User: The target is a DUF4156 domain-containing protein from Candidatus Rokubacteria bacterium.

Target sequence: MTRRREAITRAATIAVLLATLATGCSEPRWTLWELRGTDATKKQSGLERQFCETLREQAERNEREVVELFARIDRQVVAAGGRPEPMTRVPITYRCRRDGERLSAQAK

Starting Fv, numbered sequentially along each chain: VH: EVQLVESGGGLVQPGRSLRLSCAASGFNFDDNYMHWVRQAPGKGLEWVSGIDSYSYRIGYADSVKGRFTISRDNAKNSLYLQMNSLRAEDTALYYCAKAYYDPDNIFSGMDVWGQGTMVTVSS VL: DIQMTQSPSSVSASVGDRVTITCRATQGISTALAWYQQKPGKAPKLLIYAASNLQSGVPSRFSGSGSGTDFTLTISSLQPEDFATYYCQQVLQFPRTFGGGTKVEIK

This is the structural model for those sequences.
């Protein structure tokens, strides 16, 4: 929830920043990838390298916050004698690669 | 104003499908567990299904498991129930309800309910 | 799964009476219990959450108590608008099962 809302806001900010960077730059382009187990999804391409790394760091921080949130919930359920629902979510990691490079997905 | 509005109910024959929708407004949908609760005519409340804020944890009552699928679209502030292989015993008024989600206070009740949408399964 | 047994199934009472409704879980649920009021043709209304906390806007004549397996909803002085059906619900885990309901009727 917080992660999704933050991702939406950051995507809008990124779109504005990308338009600005594209106007002033001819550098090699970079792609932010989302990795879920063996699946790799292109999140955004044509990025300046340092900007891609900024986005990657933010996305990984958001993922850590979600994992911590569910851990807190599970501890409270167990302390009350209940059964936490299993999460079916595969751990998510992010990578920046130059446009056109192949990726091998990794489990986190 | 905080609202939940269900739609998509109707009269259908056994074995058919329906898709219920619940439109939310006036609160932060993303911060709430969402639930479907049904009530057969003249009967009590039955929890049908629930889904957390991130759609990572989903539950179903045994009576609907394998036939119903809950989902949510947080961008559209909407909750859904896909009901397949409908049976006469699924006849009920279906409510959408929310429970405020607080990781420090997890024992919240369902504080907002919709008006319900009627599903009638009959030959 | 956790089952909730609610008693009595109905009670006949007069305005001003004290009404007590009980709810029992098949396992300990700490204070993870909610109480709802439902009037004919209306959606349920949350009265009590976390066993004893009064929901905003609910009159103080309603109170909840209990923990573990045994829970009580009390209406200290029944008013005409309190004739309704009352449900308990465990909110510890899925499925979040309801009790069978208690109908409070005019004597």
């Amino acid at each position: 929830m917080t992660r999704r809302r933050e991702a939406i806001t950051r995507a809008a900010t990124i779109a504005v920043l990308l338009a600005t960077l594209a106007t002033g730059c001819s550098e090699p382009r970079w792609t932010l990838w989302e990795l879920r187990g063996t699946d790799a999804t292109k999140k955004q391409s044509g990025l300046e390298r340092q900007f891609c790394e900024t986005l990657r760091e933010q996305a990984e921080r958001n993922e850590r916050e979600v994992v911590e949130l569910f851990a807190r919930i599970d501890r409270q359920v167990v302390a009350a004698g209940g059964r936490p629902e299993p999460m079916t979510r595969v751990p998510i990691t992010y990578r920046c690669r130059r446009d056109g490079e192949r990726l091998s997905a990794q489990a986190k | 104003e905080v609202q939940l509005v269900e739609s998509g109910g109707g009269l259908v024959q056994p074995g058919r499908s329906l898709r219920l929708s619940c439109a939310a407004s006036g609160f932060n949908f993303d911060d709430n567990y969402m639930h479907w609760v049904r009530q057969a005519p003249g009967k009590g409340l039955e929890w049908v299904s629930g889904i957390d804020s991130y759609s990572y944890r989903i539950g179903y009552a045994d009576s609907v498991k394998g036939r119903f699928t809950i989902s949510r679209d947080n961008a559209k502030n909407s909750l859904y129930l896909q009901m397949n292989s409908l049976r006469a015993e699924d006849t009920a008024l279906y409510y959408c309800a929310k429970a405020y989600y607080d990781p420090d206070n997890i024992f919240s009740g369902m504080d907002v309910w919709g008006q319900g949408t009627m599903v009638t399964v009959s030959s | 799964d956790i089952q909730m047994t609610q008693s009595p199934s109905s009670v006949s009472a007069s305005v001003g009476d004290r009404v007590t409704i009980t709810c029992r879980a098949t396992q300990g649920i700490s204070t993870a219990l909610a109480w709802y009021q439902q009037k004919p043709g209306k959606a349920p209304k949350l009265l009590i959450y976390a066993a004893s906390n009064l929901q905003s806007g609910v009159p103080s004549r309603f109170s909840g108590s209990g923990s573990g397996t045994d829970f009580t909803l009390t209406i200290s002085s029944l008013q005409p608008e309190d004739f309704a059906t009352y449900y308990c619900q465990q909110v510890l885990q899925f499925p979040r099962t309801f009790g069978g309901g208690t109908k409070v009727e005019i004597k």

Expert: All structures and binding outcomes here are computed predictions, not measurements.

User: What happens with VH Y54I and Y56W?

Expert: The predicted effect is neutral, so neither is kept. In CDR-H2, W56 retains the tyrosine's contacts with target F70, M87 and R89 and adds E63, V66, V67 and hydrogen bonds to T88. I54 holds F70 but loses V66, so gains and losses may cancel.

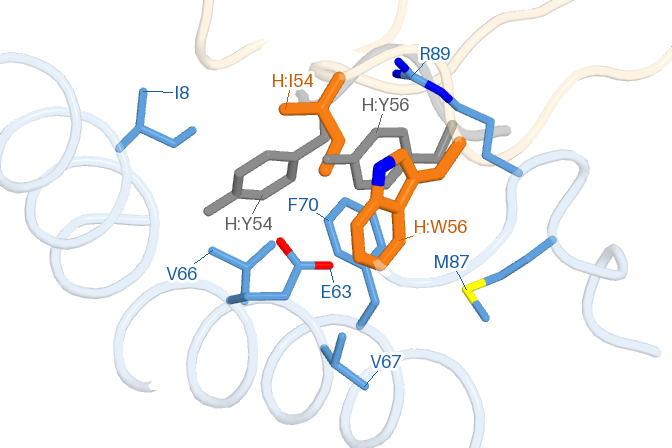
VH Y54I and Y56W near target V66, F70, M87 and R89, with old side chains gray, new ones orange and target residues blue. Here and below, any dashes link polar atoms that lie close in one sampled model; the text goes by what most predictions agree on, which may be fewer bonds.

User: What about VH Y101L?

Expert: It is expected to help, and this mutant becomes the best design so far. The CDR-H3 tyrosine lies against target L69 and I73, whereas leucine meets L69 and F70. A smaller, wholly nonpolar side chain may fit this hydrophobic helix face better.

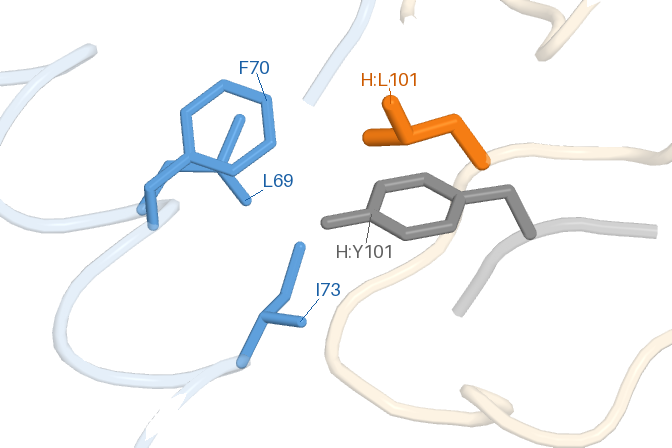
VH Y101L with target L69, F70 and I73.

User: And VL S30N?

Expert: No real change is predicted, and serine stays. Either residue in CDR-L1 rests against target A80, whose methyl group offers an amide no hydrogen bond. VH L101 also reaches target I73, without evident benefit.

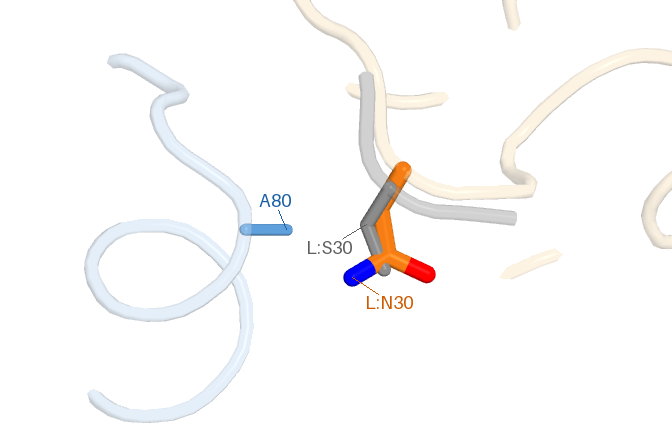
VL S30N beside target A80.

User: How does VL Q93Y fare?

Expert: The predicted effect is negative. This CDR-L3 glutamine lies along target R83 and hydrogen-bonds to its backbone, while tyrosine turns to G81 and G82. VL D1 loses its salt bridge to R83, and VL Q27 and F94 lose hydrogen bonds to the same loop, suggesting that the ring unsettles a polar network.

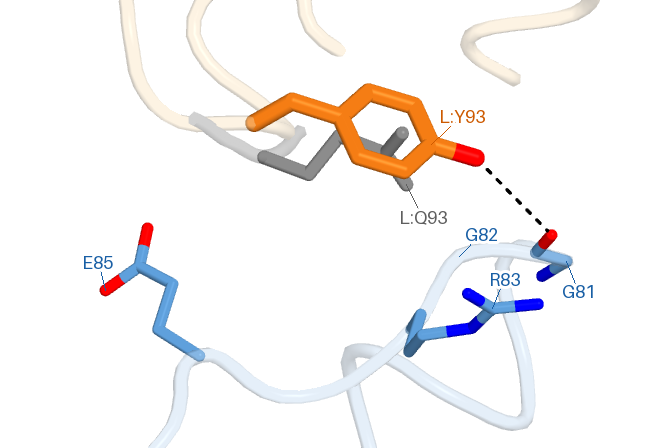
VL Q93Y with target G81, G82, R83 and E85.

User: Suppose VH S55N is paired with VL S52D?

Expert: The pair is expected to help, and both carry forward. VH S55 only grazes target T88 and R89, but N55 hydrogen-bonds to T88 through its own backbone, and VH I58 now meets T88 too. VL position 52 has no lasting target contact either way. A better-seated CDR-H2 is plausible, though neither swap is tested alone.

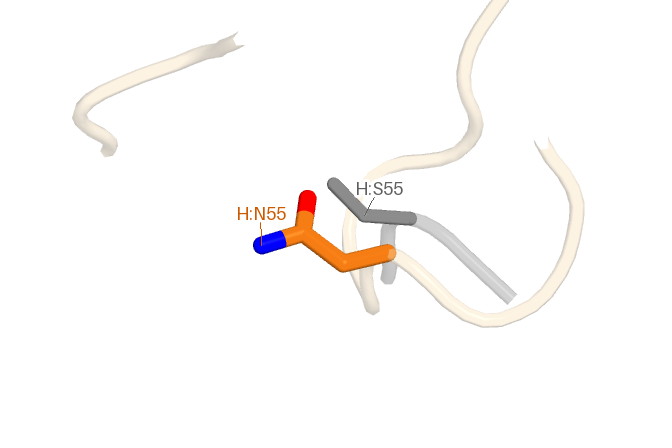
VH S55N, with no target residue close enough to draw.

User: Next, VH I58V with VL S30D?

Expert: These are expected to hurt. V58 keeps contact with target T88 and adds a backbone hydrogen bond, VH R57 reaches P86, and VL D30 still meets A80. However, VH N55 loses its bond to T88 and VH L101 leaves L69, which may outweigh the gains.

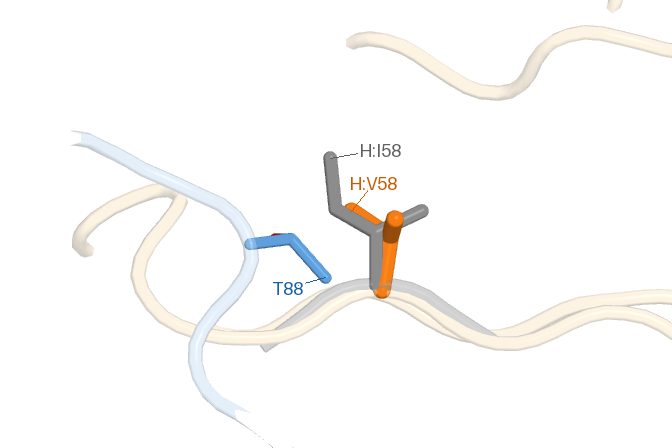
VH I58V beside target T88.

User: What do VH D52I and VL F94R do?

Expert: The predicted effect is strongly negative. I52 still touches target F70, and R94 keeps the backbone bond to R83 while adding a salt bridge to E85. But the pose moves, and VH Y54 loses target V66, L69 and F70. The new charge pair apparently cannot repay that lost packing.

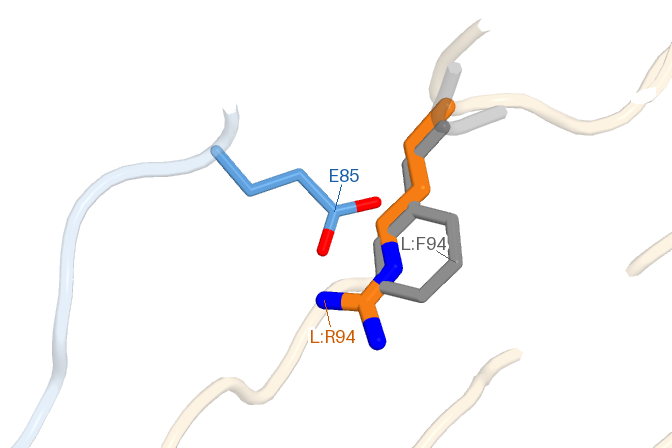
VL F94R near target E85, with the old binder laid onto the new pose.

User: And VH R57L with VL L92F?

Expert: Together they are expected to hurt badly. Leucine gives up the arginine's salt bridge to target D74, its hydrogen bond to the E85 backbone and its F70 contact. VL F92 keeps target G82 but loses V77. Hydrogen bonds to T88, Q76 and G81 also vanish, so the damage may come from both swaps.

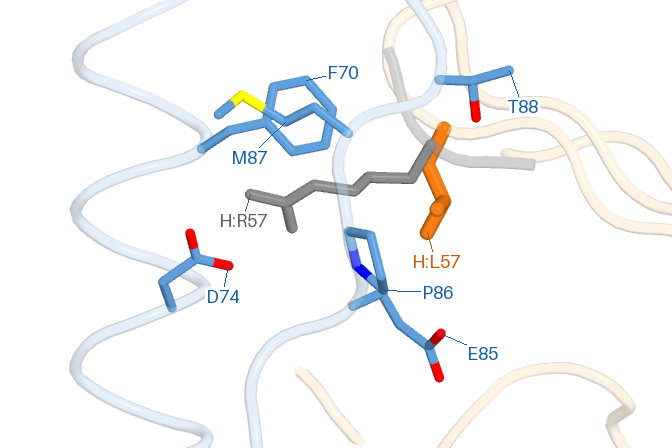
VH R57L with target F70, D74 and E85.

User: What about VH Y56K alone?

Expert: A large negative effect is predicted. Lysine forms a salt bridge with target E63 and keeps V66, but abandons the tyrosine's contacts with V67, F70, M87 and R89. This spot between helix and loop seems to need a broad ring more than a charge.

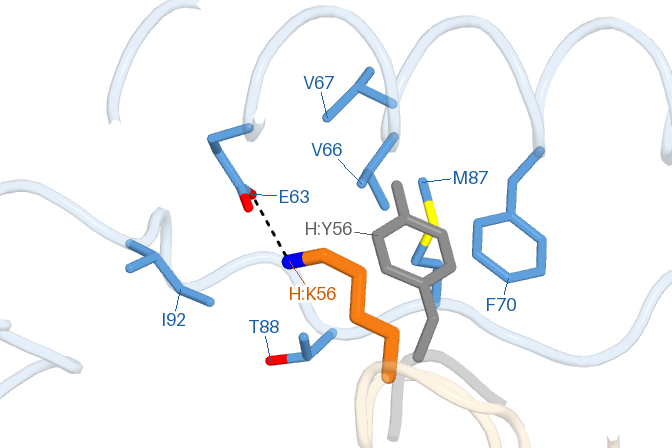
VH Y56K with target E63, V66, V67, F70 and M87.

User: How about VH R57K and D104E?

Expert: The predicted effect is positive, making this the best design so far. K57 preserves the bonds to target D74 and E85 and adds contact with M87, while E104 keeps the salt bridge to R72. VH Y56 gains hydrogen bonds to E63 and R89 but loses V67. Keeping the charges while changing their reach may refine the fit, though the credit cannot be divided.

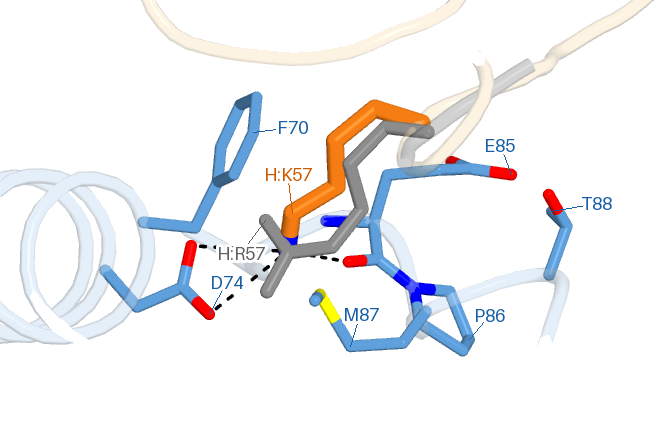
VH R57K with target F70, D74, E85 and M87.

User: What follows from VH D52E and VL L92Y?

Expert: They are expected to hurt severely. Beforehand, VH D52 touches target F70 and VL L92 meets V77 and G82. The mutant has no reliably modelled placement, so its contacts cannot be read. Both side chains grow, making crowding a possibility.

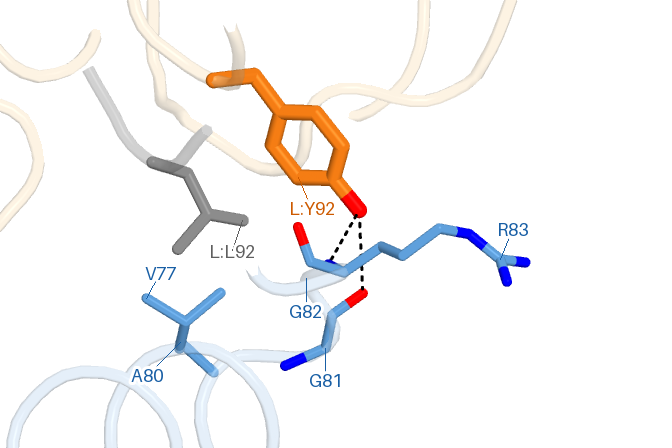
VL L92Y near target V77, G82 and R83.

User: And VL S30N together with T31K?

Expert: The predicted effect is negligible, so neither stays. N30 meets target A80 as serine does, and position 31 finds no stable partner as threonine or lysine. VH F107 picks up A80, to no apparent advantage.

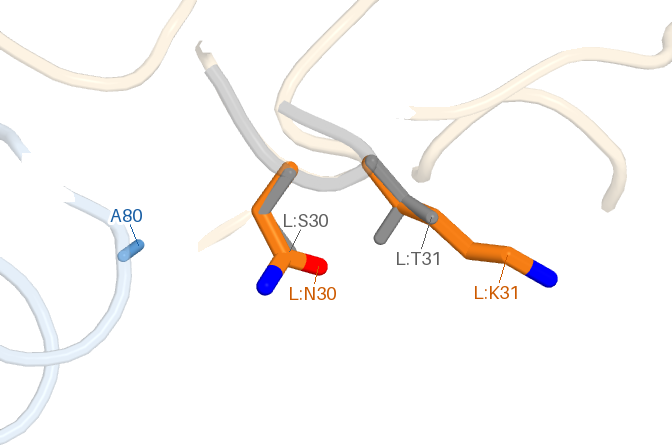
VL S30N and T31K near target A80.

User: What of VH D52P with VL G28L?

Expert: The predicted effect is sharply negative. P52 still meets target F70, and VL position 28 only brushes A80 either way. VH Y56 loses its E63 contact and R89 hydrogen bond, though it regains V67. Such modest changes hardly explain the drop; adding proline or removing glycine might strain a loop.

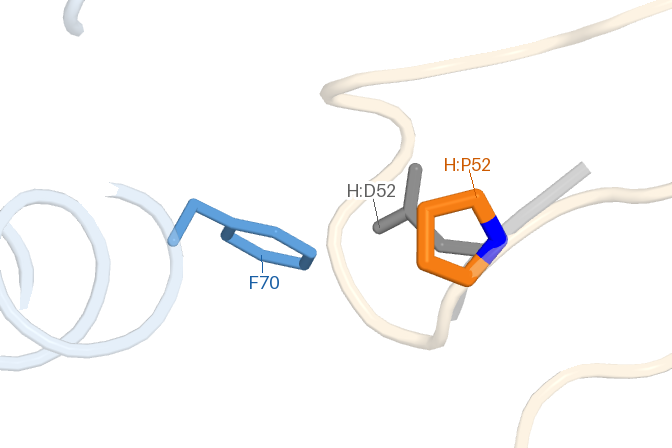
VH D52P beside target F70.

User: How do VH Y56R and K57W compare?

Expert: This mutant is expected to hurt greatly. R56 keeps target F70, M87 and T88 but loses E63, V66 and R89. W57 reaches I73 and retains the E85 backbone bond, yet cannot form the salt bridge to D74. The ring and the positive charge apparently cannot trade places.

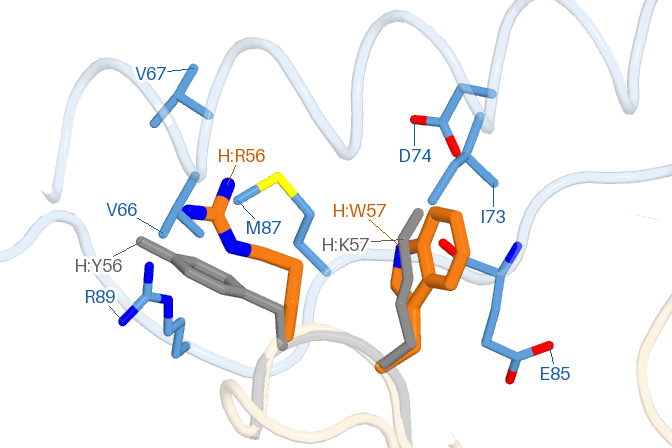
VH Y56R and K57W with target V66, I73, D74, E85, M87 and R89.

User: What about VH Y54E plus VL Q93S?

Expert: Here the predicted effect is heavily negative. E54 keeps the tyrosine's contacts and adds a salt bridge to target R5, but puts a charge beside nonpolar V66 and F70. The shorter VL S93 loses the hydrogen bond to the R83 backbone and scarcely reaches that residue. Either could be costly.

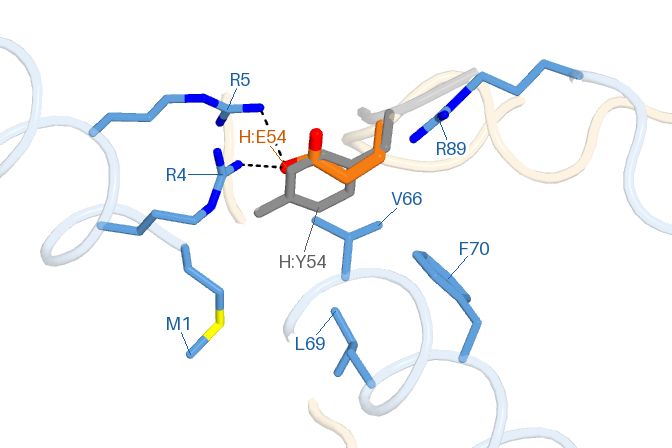
VH Y54E with target R5, V66, F70 and R89.

User: And VH Y100E?

Expert: It is expected to make little difference and is not kept. Neither residue at this CDR-H3 position holds a persistent target contact, which probably explains the tolerance.

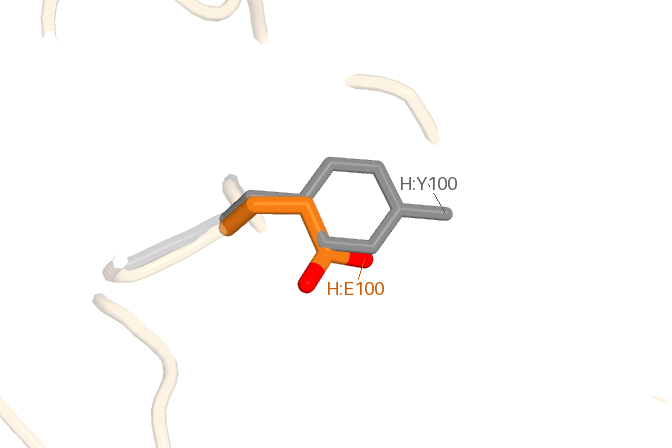
VH Y100E, with no target residue near enough to draw.

User: What happens with VH Y33L and E104D?

Expert: They are expected to hurt. L33 loses the tyrosine's faint touch on target F70, and D104 loses the salt bridge to R72, while new contacts appear at target M1 and T2. Aspartate makes that bridge in the starting design, so its shorter reach cannot be the whole explanation.

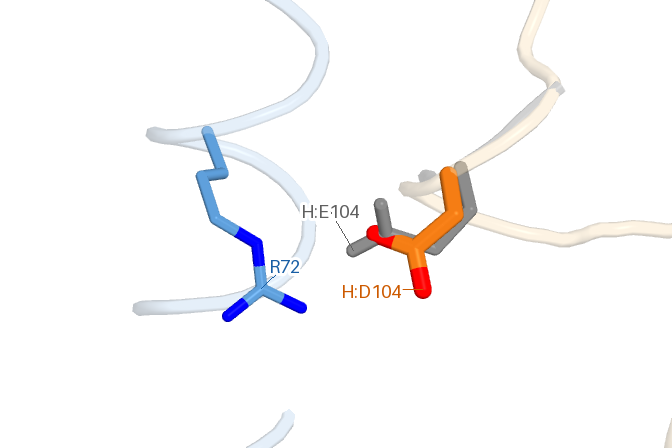
VH E104D near target R72.

User: And VL S30N alone on the best design so far?

Expert: The predicted effect is again neutral. Asparagine simply takes over serine's contact with target A80, so serine remains.

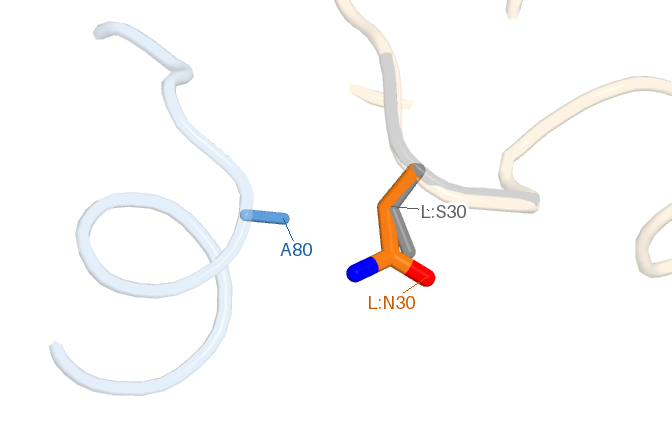
VL S30N next to target A80.

User: Which design comes out best, and what does this target want?

Expert: The best carries VH S55N, R57K, Y101L and D104E with VL S52D. It is predicted to bind far better than the start, with a confidently modelled interface.

Final sequence: VH: EVQLVESGGGLVQPGRSLRLSCAASGFNFDDNYMHWVRQAPGKGLEWVSGIDSYNYKIGYADSVKGRFTISRDNAKNSLYLQMNSLRAEDTALYYCAKAYLDPENIFSGMDVWGQGTMVTVSS VL: DIQMTQSPSSVSASVGDRVTITCRATQGISTALAWYQQKPGKAPKLLIYAADNLQSGVPSRFSGSGSGTDFTLTISSLQPEDFATYYCQQVLQFPRTFGGGTKVEIK

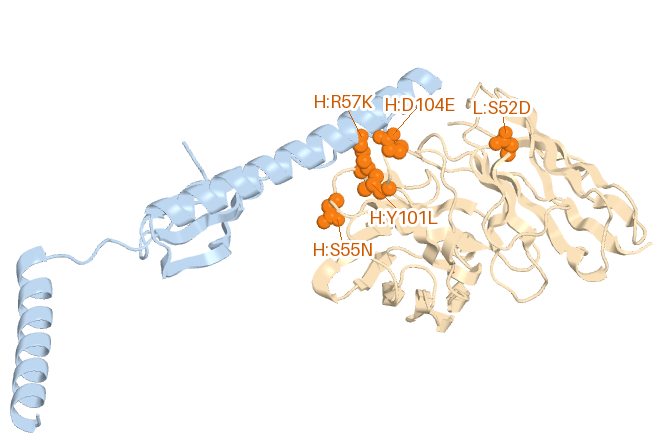
The whole final complex, with the target pale blue, the binder pale orange and side chains that differ from the start as orange spheres.

The predictions favor covering the target's hydrophobic helix face around V66, L69 and F70, with aromatic rings at VH 54 and 56 and leucine at VH 101. Beside that patch, they favor a positive residue at VH 57 for target D74 and an acidic one at VH 104 for R72, with lysine and glutamate the preferred pair.

The target's loop appears to want hydrogen bonds: T88 with the backbones of VH N55 and Y56, and G81 and R83 with VL Q27, Q93 and F94. VL 30 accepts serine or asparagine, and VH 100 tolerates glutamate.

The predictions argue against trading VH Y56 for a positive residue, replacing VL Q93 with a bulky ring, or gaining salt bridges at the expense of packing. VH D52 and VL L92 also look best left alone, although every swap there comes with a second change.